User: The target is the UPF0237 protein ENN33_10635 from Ignavibacteria.

Target sequence: MEKFPADDSTPASNELAEGRVIITSFGLNEPGIVAAITKSLSEAKCDIQDISQKLMEEFFTMIMIVDITNSPKDFKELQQELKEVAEKLNIKIYLQHEDVFRMMHRL

Starting minibinder: SPEIREAVFNSRKQIFRENPELRDAFAELVRRRIAGGGPPPPPPPILPEIRVLAELLAEMFGPDFLERILRELEEEDQ

The predicted pose of the binder on its target:
């Protein structure tokens, strides 16, 4: 049993934040980029919590907040799968796990 | 949220380490933005994707976010 939360309506805690990944993708826009990324995440049972994107002319940038807590795949497996997606689409995809935030915390 | 803002801020390290040309273009774009008091003039055609990233970050977190990134990059160059 994990830590007992103070309230059902307050699921966000330091421990819950450890399951979050920031996914940054950018490059030339092509049809199906968002679909390919979200399909890979959905098949890995990741919870997509937020998507922000911008298209300018032929270029694409997207930042996704994804909770991987319930995924049967770990961070490195997800990173490798999305690397393969990025290569197929000829774009850049970067994953940042939230645990790194604590190690890189600014004063 | 402040946690998401910090996570995105930290993610730039890997992006710029793996793409040093994007790092330099981003820094130049932000310098021009600060100096002009608004959006920078269009860059040369090289690396137009970095402009899209900078505009998205400014929309999500405000122009102070870009200035913070620039400050860190300039400290790294010392």
């Amino acid at each position: 049993m994990e830590k007992f939360p103070a309230d059902d309506s307050t699921p966000a805690s330091n421990e819950l934040a450890e399951g979050r990944v920031i996914i940054t993708s950018f490059g030339l826009n092509e049809p199906g980029i968002v679909a390919a990324i979200t399909k890979s995440l959905s098949e890995a049972k990741c919870d997509i919590q937020d998507i922000s994107q911008k298209l300018m002319e032929e270029f694409f940038t997207m930042i996704m907040i994804v909770d991987i807590t319930n995924s049967p795949k770990d961070f490195k497996e997800l990173q490798q799968e999305l690397k393969e997606v990025a290569e197929k689409l000829n774009i850049k995809i970067y994953l940042q796990h939230e645990d790194v935030f604590r190690m890189m915390h600014r004063l | 949220s402040p946690e998401i803002r910090e996570a995105v801020f930290n993610s730039r390290k890997q992006i710029f380490r793996e793409n040093p040309e994007l790092r330099d273009a981003f820094a130049e774009l932000v310098r021009r933005r600060i100096a002009g008091g608004g959006p920078p003039p269009p860059p040369p055609p090289i690396l137009p994707e970095i402009r899209v990233l900078a505009e998205l970050l400014a929309e999500m977190f405000g122009p102070d976010f870009l200035e913070r990134i620039l400050r860190e990059l300039e400290e790294e160059d010392q």

Advisor: All structures here, and all gains or losses in binding, are computed rather than measured.

User: Tighter or looser binding after the binder mutations Gln14Arg and Leu57Tyr?

Advisor: Looser, by prediction. Gln14, in the binder's first helix, rests against target Tyr94, while Leu57, in its third helix, grazes target Ile63. The candidate cannot be placed reliably on the target, so its new contacts are unknown. Either larger side chain might crowd the interface.

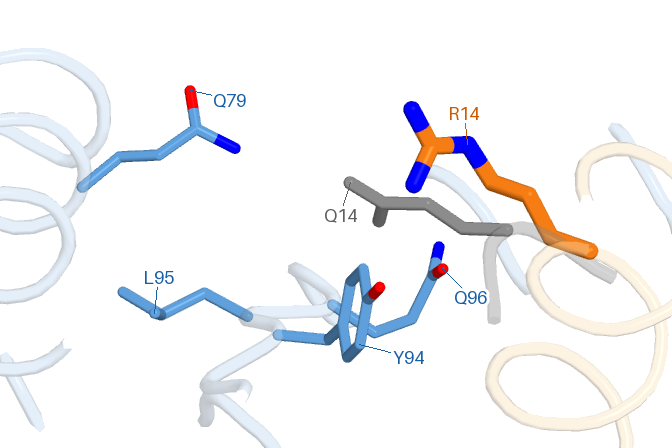
Gln14Arg overlaid on the earlier pose near target Tyr94 and Gln96, with the old side chain gray, the new one orange and target residues blue. Only one of the repeated predictions is pictured each time, with dashes for its possible hydrogen bonds; the description keeps to bonds found in a majority of the models.

User: Would Glu6Ala with Val52Glu count as affinity maturation?

Advisor: No, predicted affinity erodes sharply. Binder Glu6 has no steady contact, but Val52 nestles against target Lys54, Met56 and Thr61. No dependable pose emerges. Partly burying a charge at position 52 is a plausible cost, even with a lysine nearby.

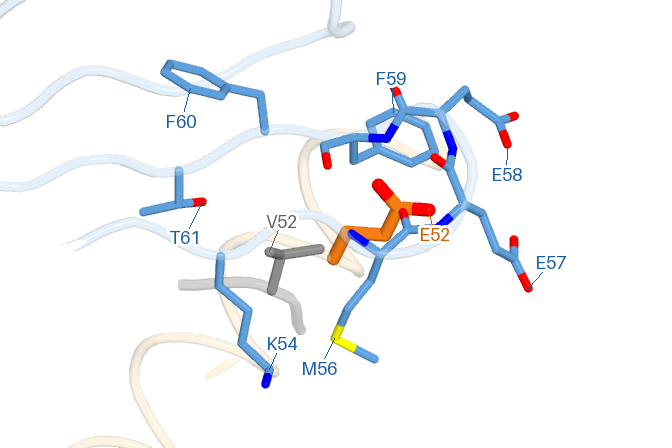
Val52Glu overlaid on the earlier pose, with target Lys54, Met56, Phe59 and Thr61.

User: Which direction does binding move with Asn10Asp and Leu56Val?

Advisor: Steeply downward, in the prediction. Binder Asn10 lies against target Phe101, and Leu56 spans two target stretches, Ser52 to Lys54 and Thr61 to Ile63. The candidate's placement is uncertain. Valine may be too short to cover that surface, though the new aspartate could also contribute.

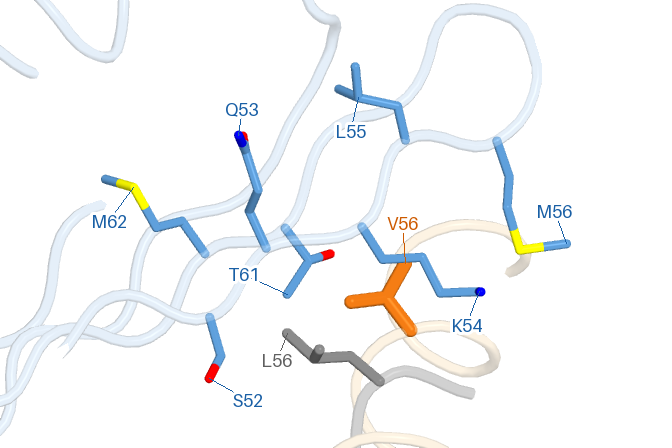
Leu56Val overlaid on the earlier pose, with target Ser52, Lys54 and Thr61.

User: Would a candidate with Gln14Arg and Val52Ala outcompete the working design?

Advisor: No, it is expected to lose. Its contacts cannot be assigned with confidence, but alanine offers less surface than valine to target Lys54, Met56 and Thr61. Arginine could also disturb the glutamine's former contact with target Tyr94.

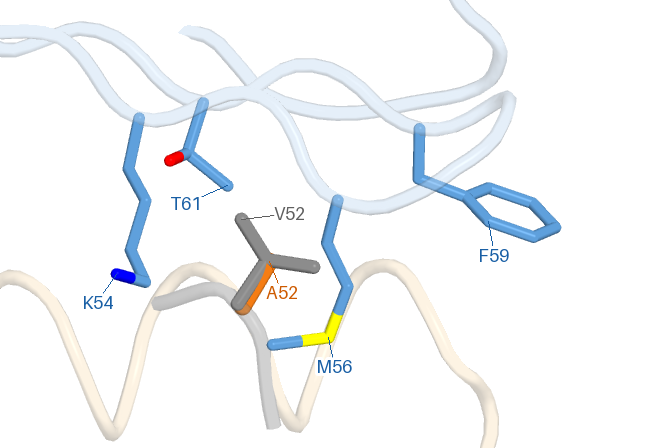
Val52Ala beside target Lys54, Met56, Phe59 and Thr61.

User: What verdict would you give Asn10Ala with Leu56Glu?

Advisor: Unfavourable; computed binding goes down. Alanine shortens the side chain that meets target Phe101, and glutamate puts a charge where leucine covers the target's strands, including Ile63. That seems a poor chemical match, although there is no trustworthy pose to confirm it.

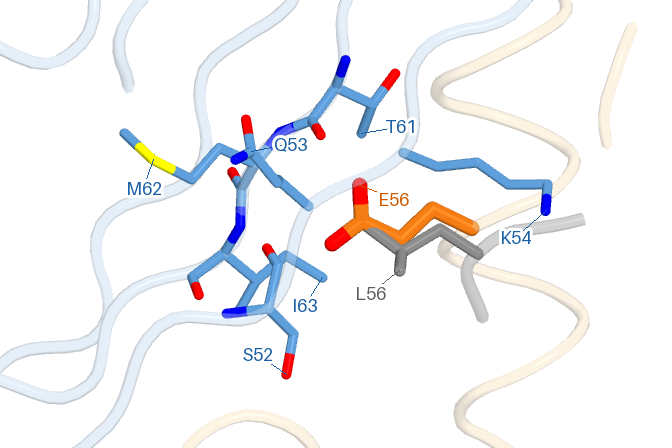
Leu56Glu overlaid on the earlier pose, with target Lys54, Thr61 and Ile63.

User: Would you keep or drop Asn10Asp with Ser11Arg?

Advisor: Drop it; predicted binding suffers badly, and the starting sequence remains the working design. Binder Asn10 and Ser11 touch target Phe101 and Gln96, respectively. The new arrangement is unresolved, but arginine may be too big for the serine's space. Asn10Asp appears in another large loss, so it is also suspect.

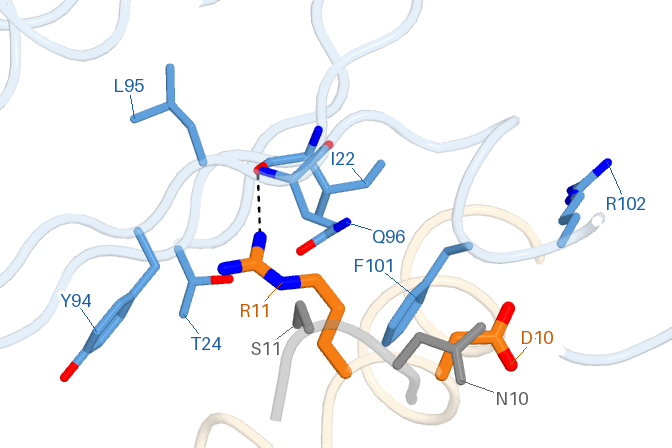
Ser11Arg and Asn10Asp near target Ile22, Gln96 and Phe101.

User: Tighter or looser after Glu6Arg and Leu56Phe?

Advisor: Tighter, by prediction, and this becomes the working design. Binder Phe56 covers target Ser52, Gln53, Lys54, Thr61 and Ile63, much as leucine does. Position 6 goes from no steady contact to brushing target Leu107. A broad aromatic ring lying across the strands is the likelier benefit, though the mutations are not separated.

The pose also shifts. Binder Ser1 gains a hydrogen bond to target Asp50, and binder Ile4 meets target Asp50 and Ser52. Meanwhile, binder Ser11 leaves target Gln96, and binder Ile15 leaves target Thr24 and Phe26.

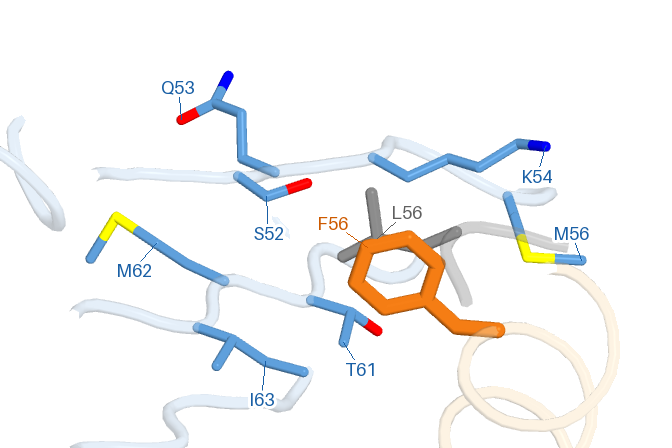
Leu56Phe among target Ser52, Gln53, Lys54, Thr61 and Ile63.

User: Would Gln14Asn with Glu49Ala mature affinity?

Advisor: No, modelled affinity falls a long way. In the working design, Gln14 now leans on target Gln96, and Glu49 on target Phe26, Gly27 and Phe59. Shortening both may remove useful packing from two helices at once, but the candidate has no reliable pose to inspect.

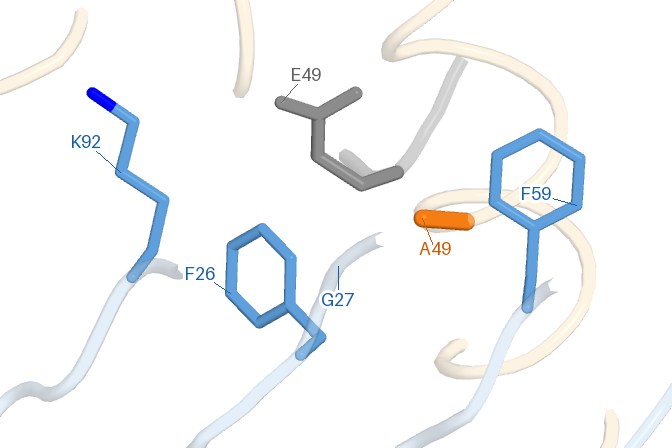
Glu49Ala near target Phe26, Gly27, Phe59 and Lys92.

User: Which way does binding move with Glu49Ala and Phe56Leu?

Advisor: Far downward, as computed. This pair trims the side chain beside target Phe26 and Phe59 and removes the ring over target Thr61 and Ile63. Where the binder would settle is unclear; thinner packing at two points along its third helix is a reasonable guess at the cause.

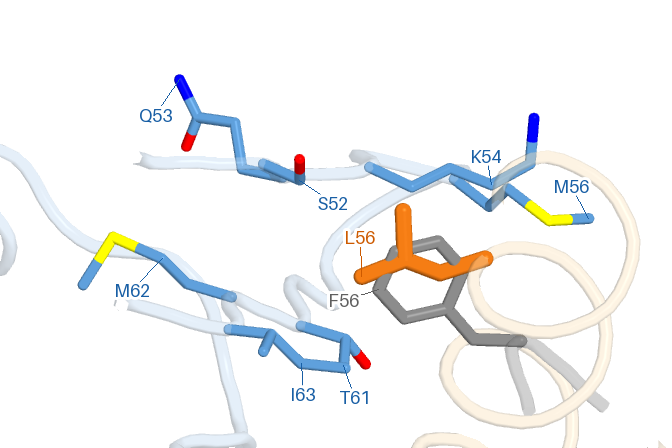
Phe56Leu beside target Ser52, Lys54, Thr61 and Ile63.

User: Would Pro48Gly with Glu49Ala outcompete the working design?

Advisor: No, it is predicted to lose by a wide margin. Binder Pro48 and Glu49 both touch target Phe59, and their replacements yield no convincing placement. Glycine removes the proline ring and may loosen the start of the third helix, but its effect cannot be separated from that of Glu49Ala.

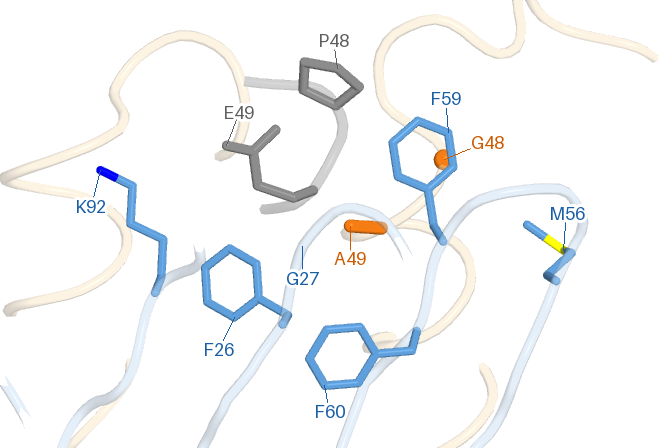
Glu49Ala and Pro48Gly near target Phe26, Gly27 and Phe59.

User: What is your verdict on Arg12Gln with Gln14Asn?

Advisor: Very favourable; predicted binding rises greatly, and both mutations enter the working design. Binder Arg12 has no steady partner, whereas Gln12 hydrogen-bonds to target Thr24. At binder position 14, packing against target Gln96 becomes a hydrogen bond. Neutral amides can both donate and accept such bonds, which probably suits these polar residues.

The pose shifts again: binder Ser11 meets target Ile22 and Gln96, binder Ile15 regains target Thr24, and the contacts of binder Ser1 and Ile4 around target Asp50 and Ser52 disappear. Gln14Asn also occurs in a heavy loss alongside Glu49Ala, so the credit belongs to the present pair.

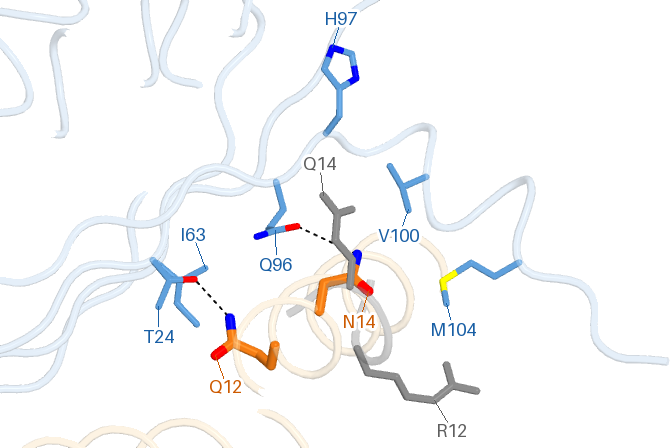
Gln14Asn and Arg12Gln near target Thr24, Ile63 and Gln96.

User: Keep or drop Glu18Val with Pro48Lys?

Advisor: Drop it; modelled binding suffers. Binder Val18 loses the glutamate's faint touch on target Gln96, while Lys48 still meets target Phe59. Binder Asn14 gains packing with target Phe101, and binder Glu49 a salt bridge to target Lys92, but binder Phe56 loses a contact with target Met62. These mixed changes do not explain the decline.

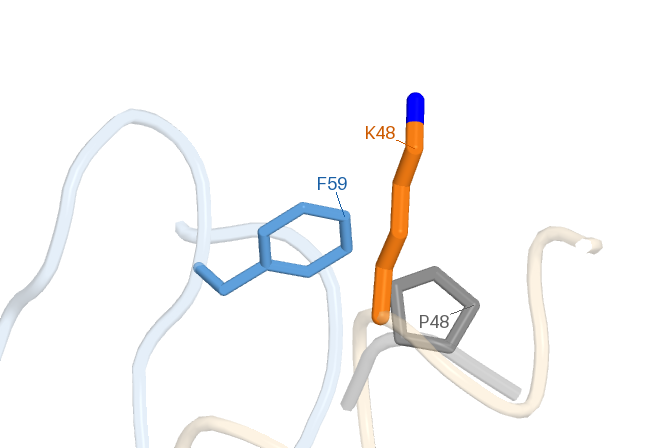
Pro48Lys beside target Phe59.

User: Tighter or looser after Val8Ile and Pro43Glu?

Advisor: Tighter, in the prediction, so both join the working design. Binder Val8 only skims target Ile22 and Ile63, whereas Ile8 sits against target Ile63 and Ile65. Its extra carbon plausibly fills a hydrophobic gap. Binder position 43, in a loop, has no steady contact either way, although an indirect effect remains possible.

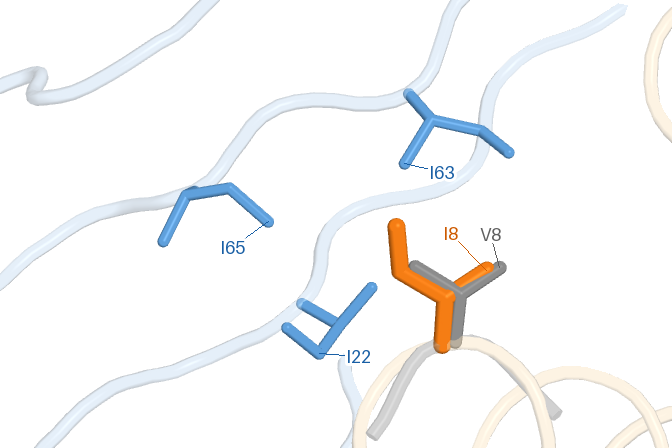
Val8Ile near target Ile22, Ile63 and Ile65.

User: On this working design, would Glu49Ala with Phe56Leu mature affinity?

Advisor: No, computed affinity erodes, though less severely than with this pair earlier. Binder Ala49 still touches target Phe26, and Leu56 keeps the phenylalanine's partners. Binder Leu22 even gains contact with target Phe26, as do binder Val52 and Glu55 with target Lys54. The contacts alone do not account for the loss; smaller side chains may cover the same surface less fully.

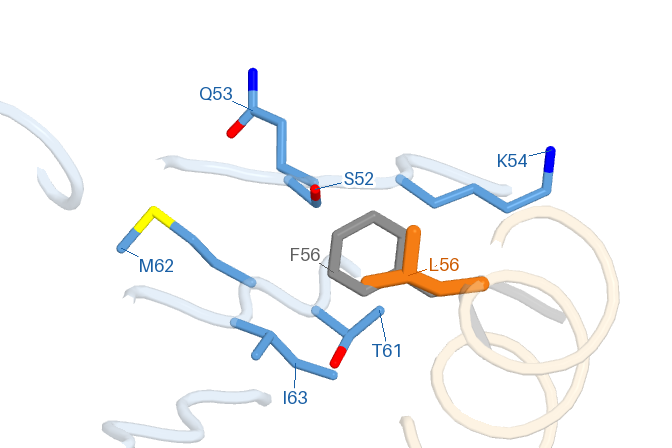
Phe56Leu near target Lys54, Thr61 and Ile63, with the old binder overlaid on the new pose.

User: Which direction does binding take with Glu49Ala and Glu59Asp?

Advisor: Downward, by prediction. Binder Ala49 keeps target Phe26 and adds Gly27. Binder Asp59 retains the salt bridge to target Lys54 but loses the glutamate's packing against it, perhaps through shorter reach. Binder Asn19 also leaves target Tyr94. New contacts from binder Ile46 to target Phe26 and Lys92, and from binder Val52 to target Lys54, apparently do not compensate.

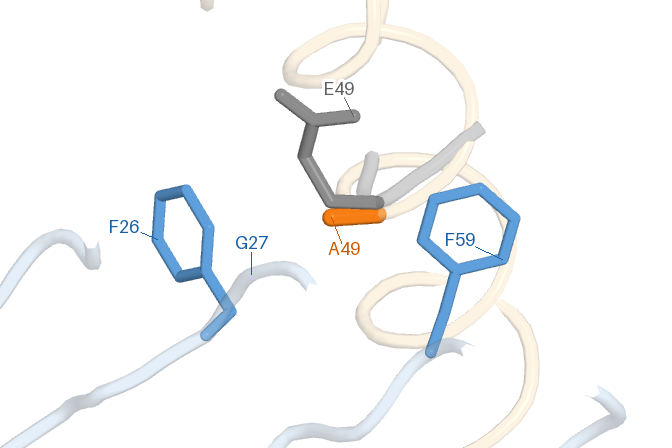
Glu49Ala beside target Phe26, Gly27 and Phe59.

User: Would Asn10Asp with Phe56Gln outcompete the working design?

Advisor: No, it is expected to lose heavily. Binder Asn10 has no steady contact by now, while Phe56 lies across the target's strands from Ser52 to Lys54 and over Thr61 and Ile63. No clear pose results. Polar glutamine is probably a poor substitute for the ring, although Asn10Asp again clouds the attribution.

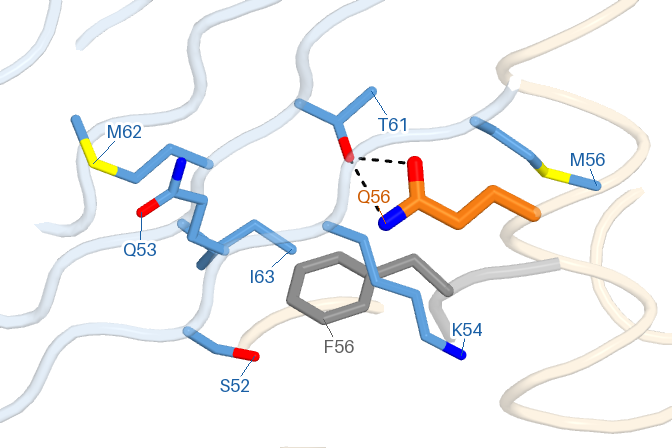
Phe56Gln among target Ser52, Lys54, Thr61 and Ile63.

User: What verdict does Ser11Ile with Ile15Phe get?

Advisor: Strongly unfavourable; predicted binding plunges. Binder Ile11 keeps the serine's partners, target Ile22 and Gln96. Binder Phe15 retains target Tyr94 but trades target Thr24 and Gln96 for Phe26. Binder Asn14 loses its hydrogen bond and packing with target Gln96, and binder Asn19 leaves target Tyr94. The added bulk may push these neighbours out of position.

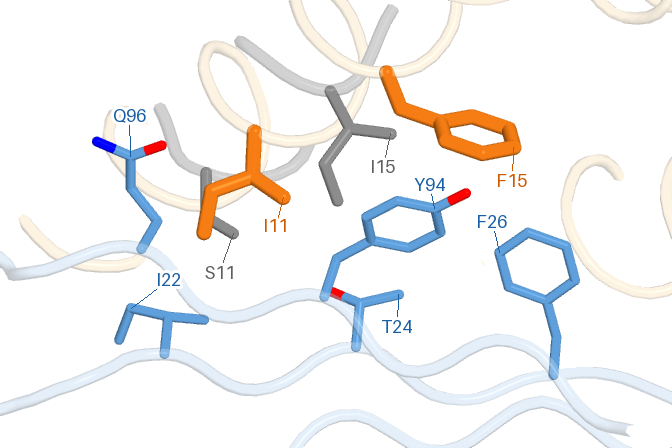
Ser11Ile and Ile15Phe near target Ile22, Thr24, Phe26, Tyr94 and Gln96.

User: Which design comes out best overall?

Advisor: The one carrying Glu6Arg, Val8Ile, Arg12Gln, Gln14Asn, Pro43Glu and Leu56Phe. It is predicted to bind far better than the start, with a confidently modelled interface.

Final sequence: SPEIRRAIFNSQKNIFRENPELRDAFAELVRRRIAGGGPPPPEPPILPEIRVLAEFLAEMFGPDFLERILRELEEEDQ

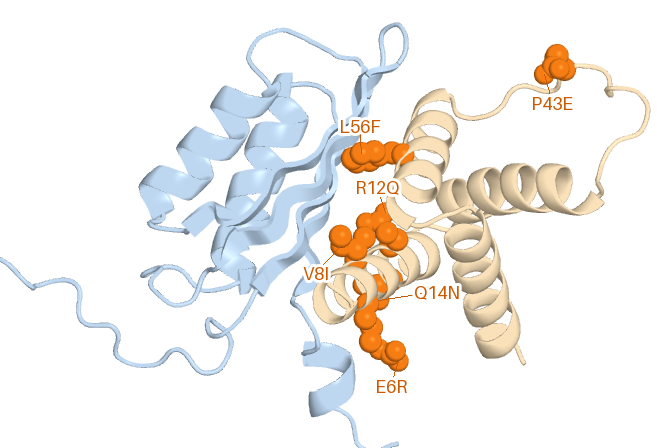
The whole final complex, with the target pale blue, the binder pale orange and side chains that differ from the start as orange spheres.

User: What does this target want from a binder?

Advisor: The predictions favour two helices covering the target's strands with hydrophobic side chains, supported by polar contacts. Because the mutations come in pairs, individual preferences are inferences.

On the binder's third helix, they favour a large hydrophobe at 56, with phenylalanine ahead of leucine, and valine at 52 against target Met56, Phe59 and Thr61. Binder Pro48 and Glu49 meet target Phe59 and Phe26, respectively, while binder Glu59 offers target Lys54 both charge and packing.

On the first helix, they favour isoleucine at 8 against target Ile63 and Ile65, and amides at 12 and 14 to hydrogen-bond with target Thr24 and Gln96. Small Ser11 and aliphatic Ile15 appear to leave these binder neighbours room. The case for binder Arg6 and Glu43 is weaker: the former sits near the like charge of target Arg102, and the latter has no steady contact.

The predictions argue against small or polar replacements at binder positions 52 and 56, and against extra bulk at 11 and 15 together. Gln14Arg, Asn10Asp and Glu49Ala also look best avoided, since every candidate carrying one has weaker predicted binding.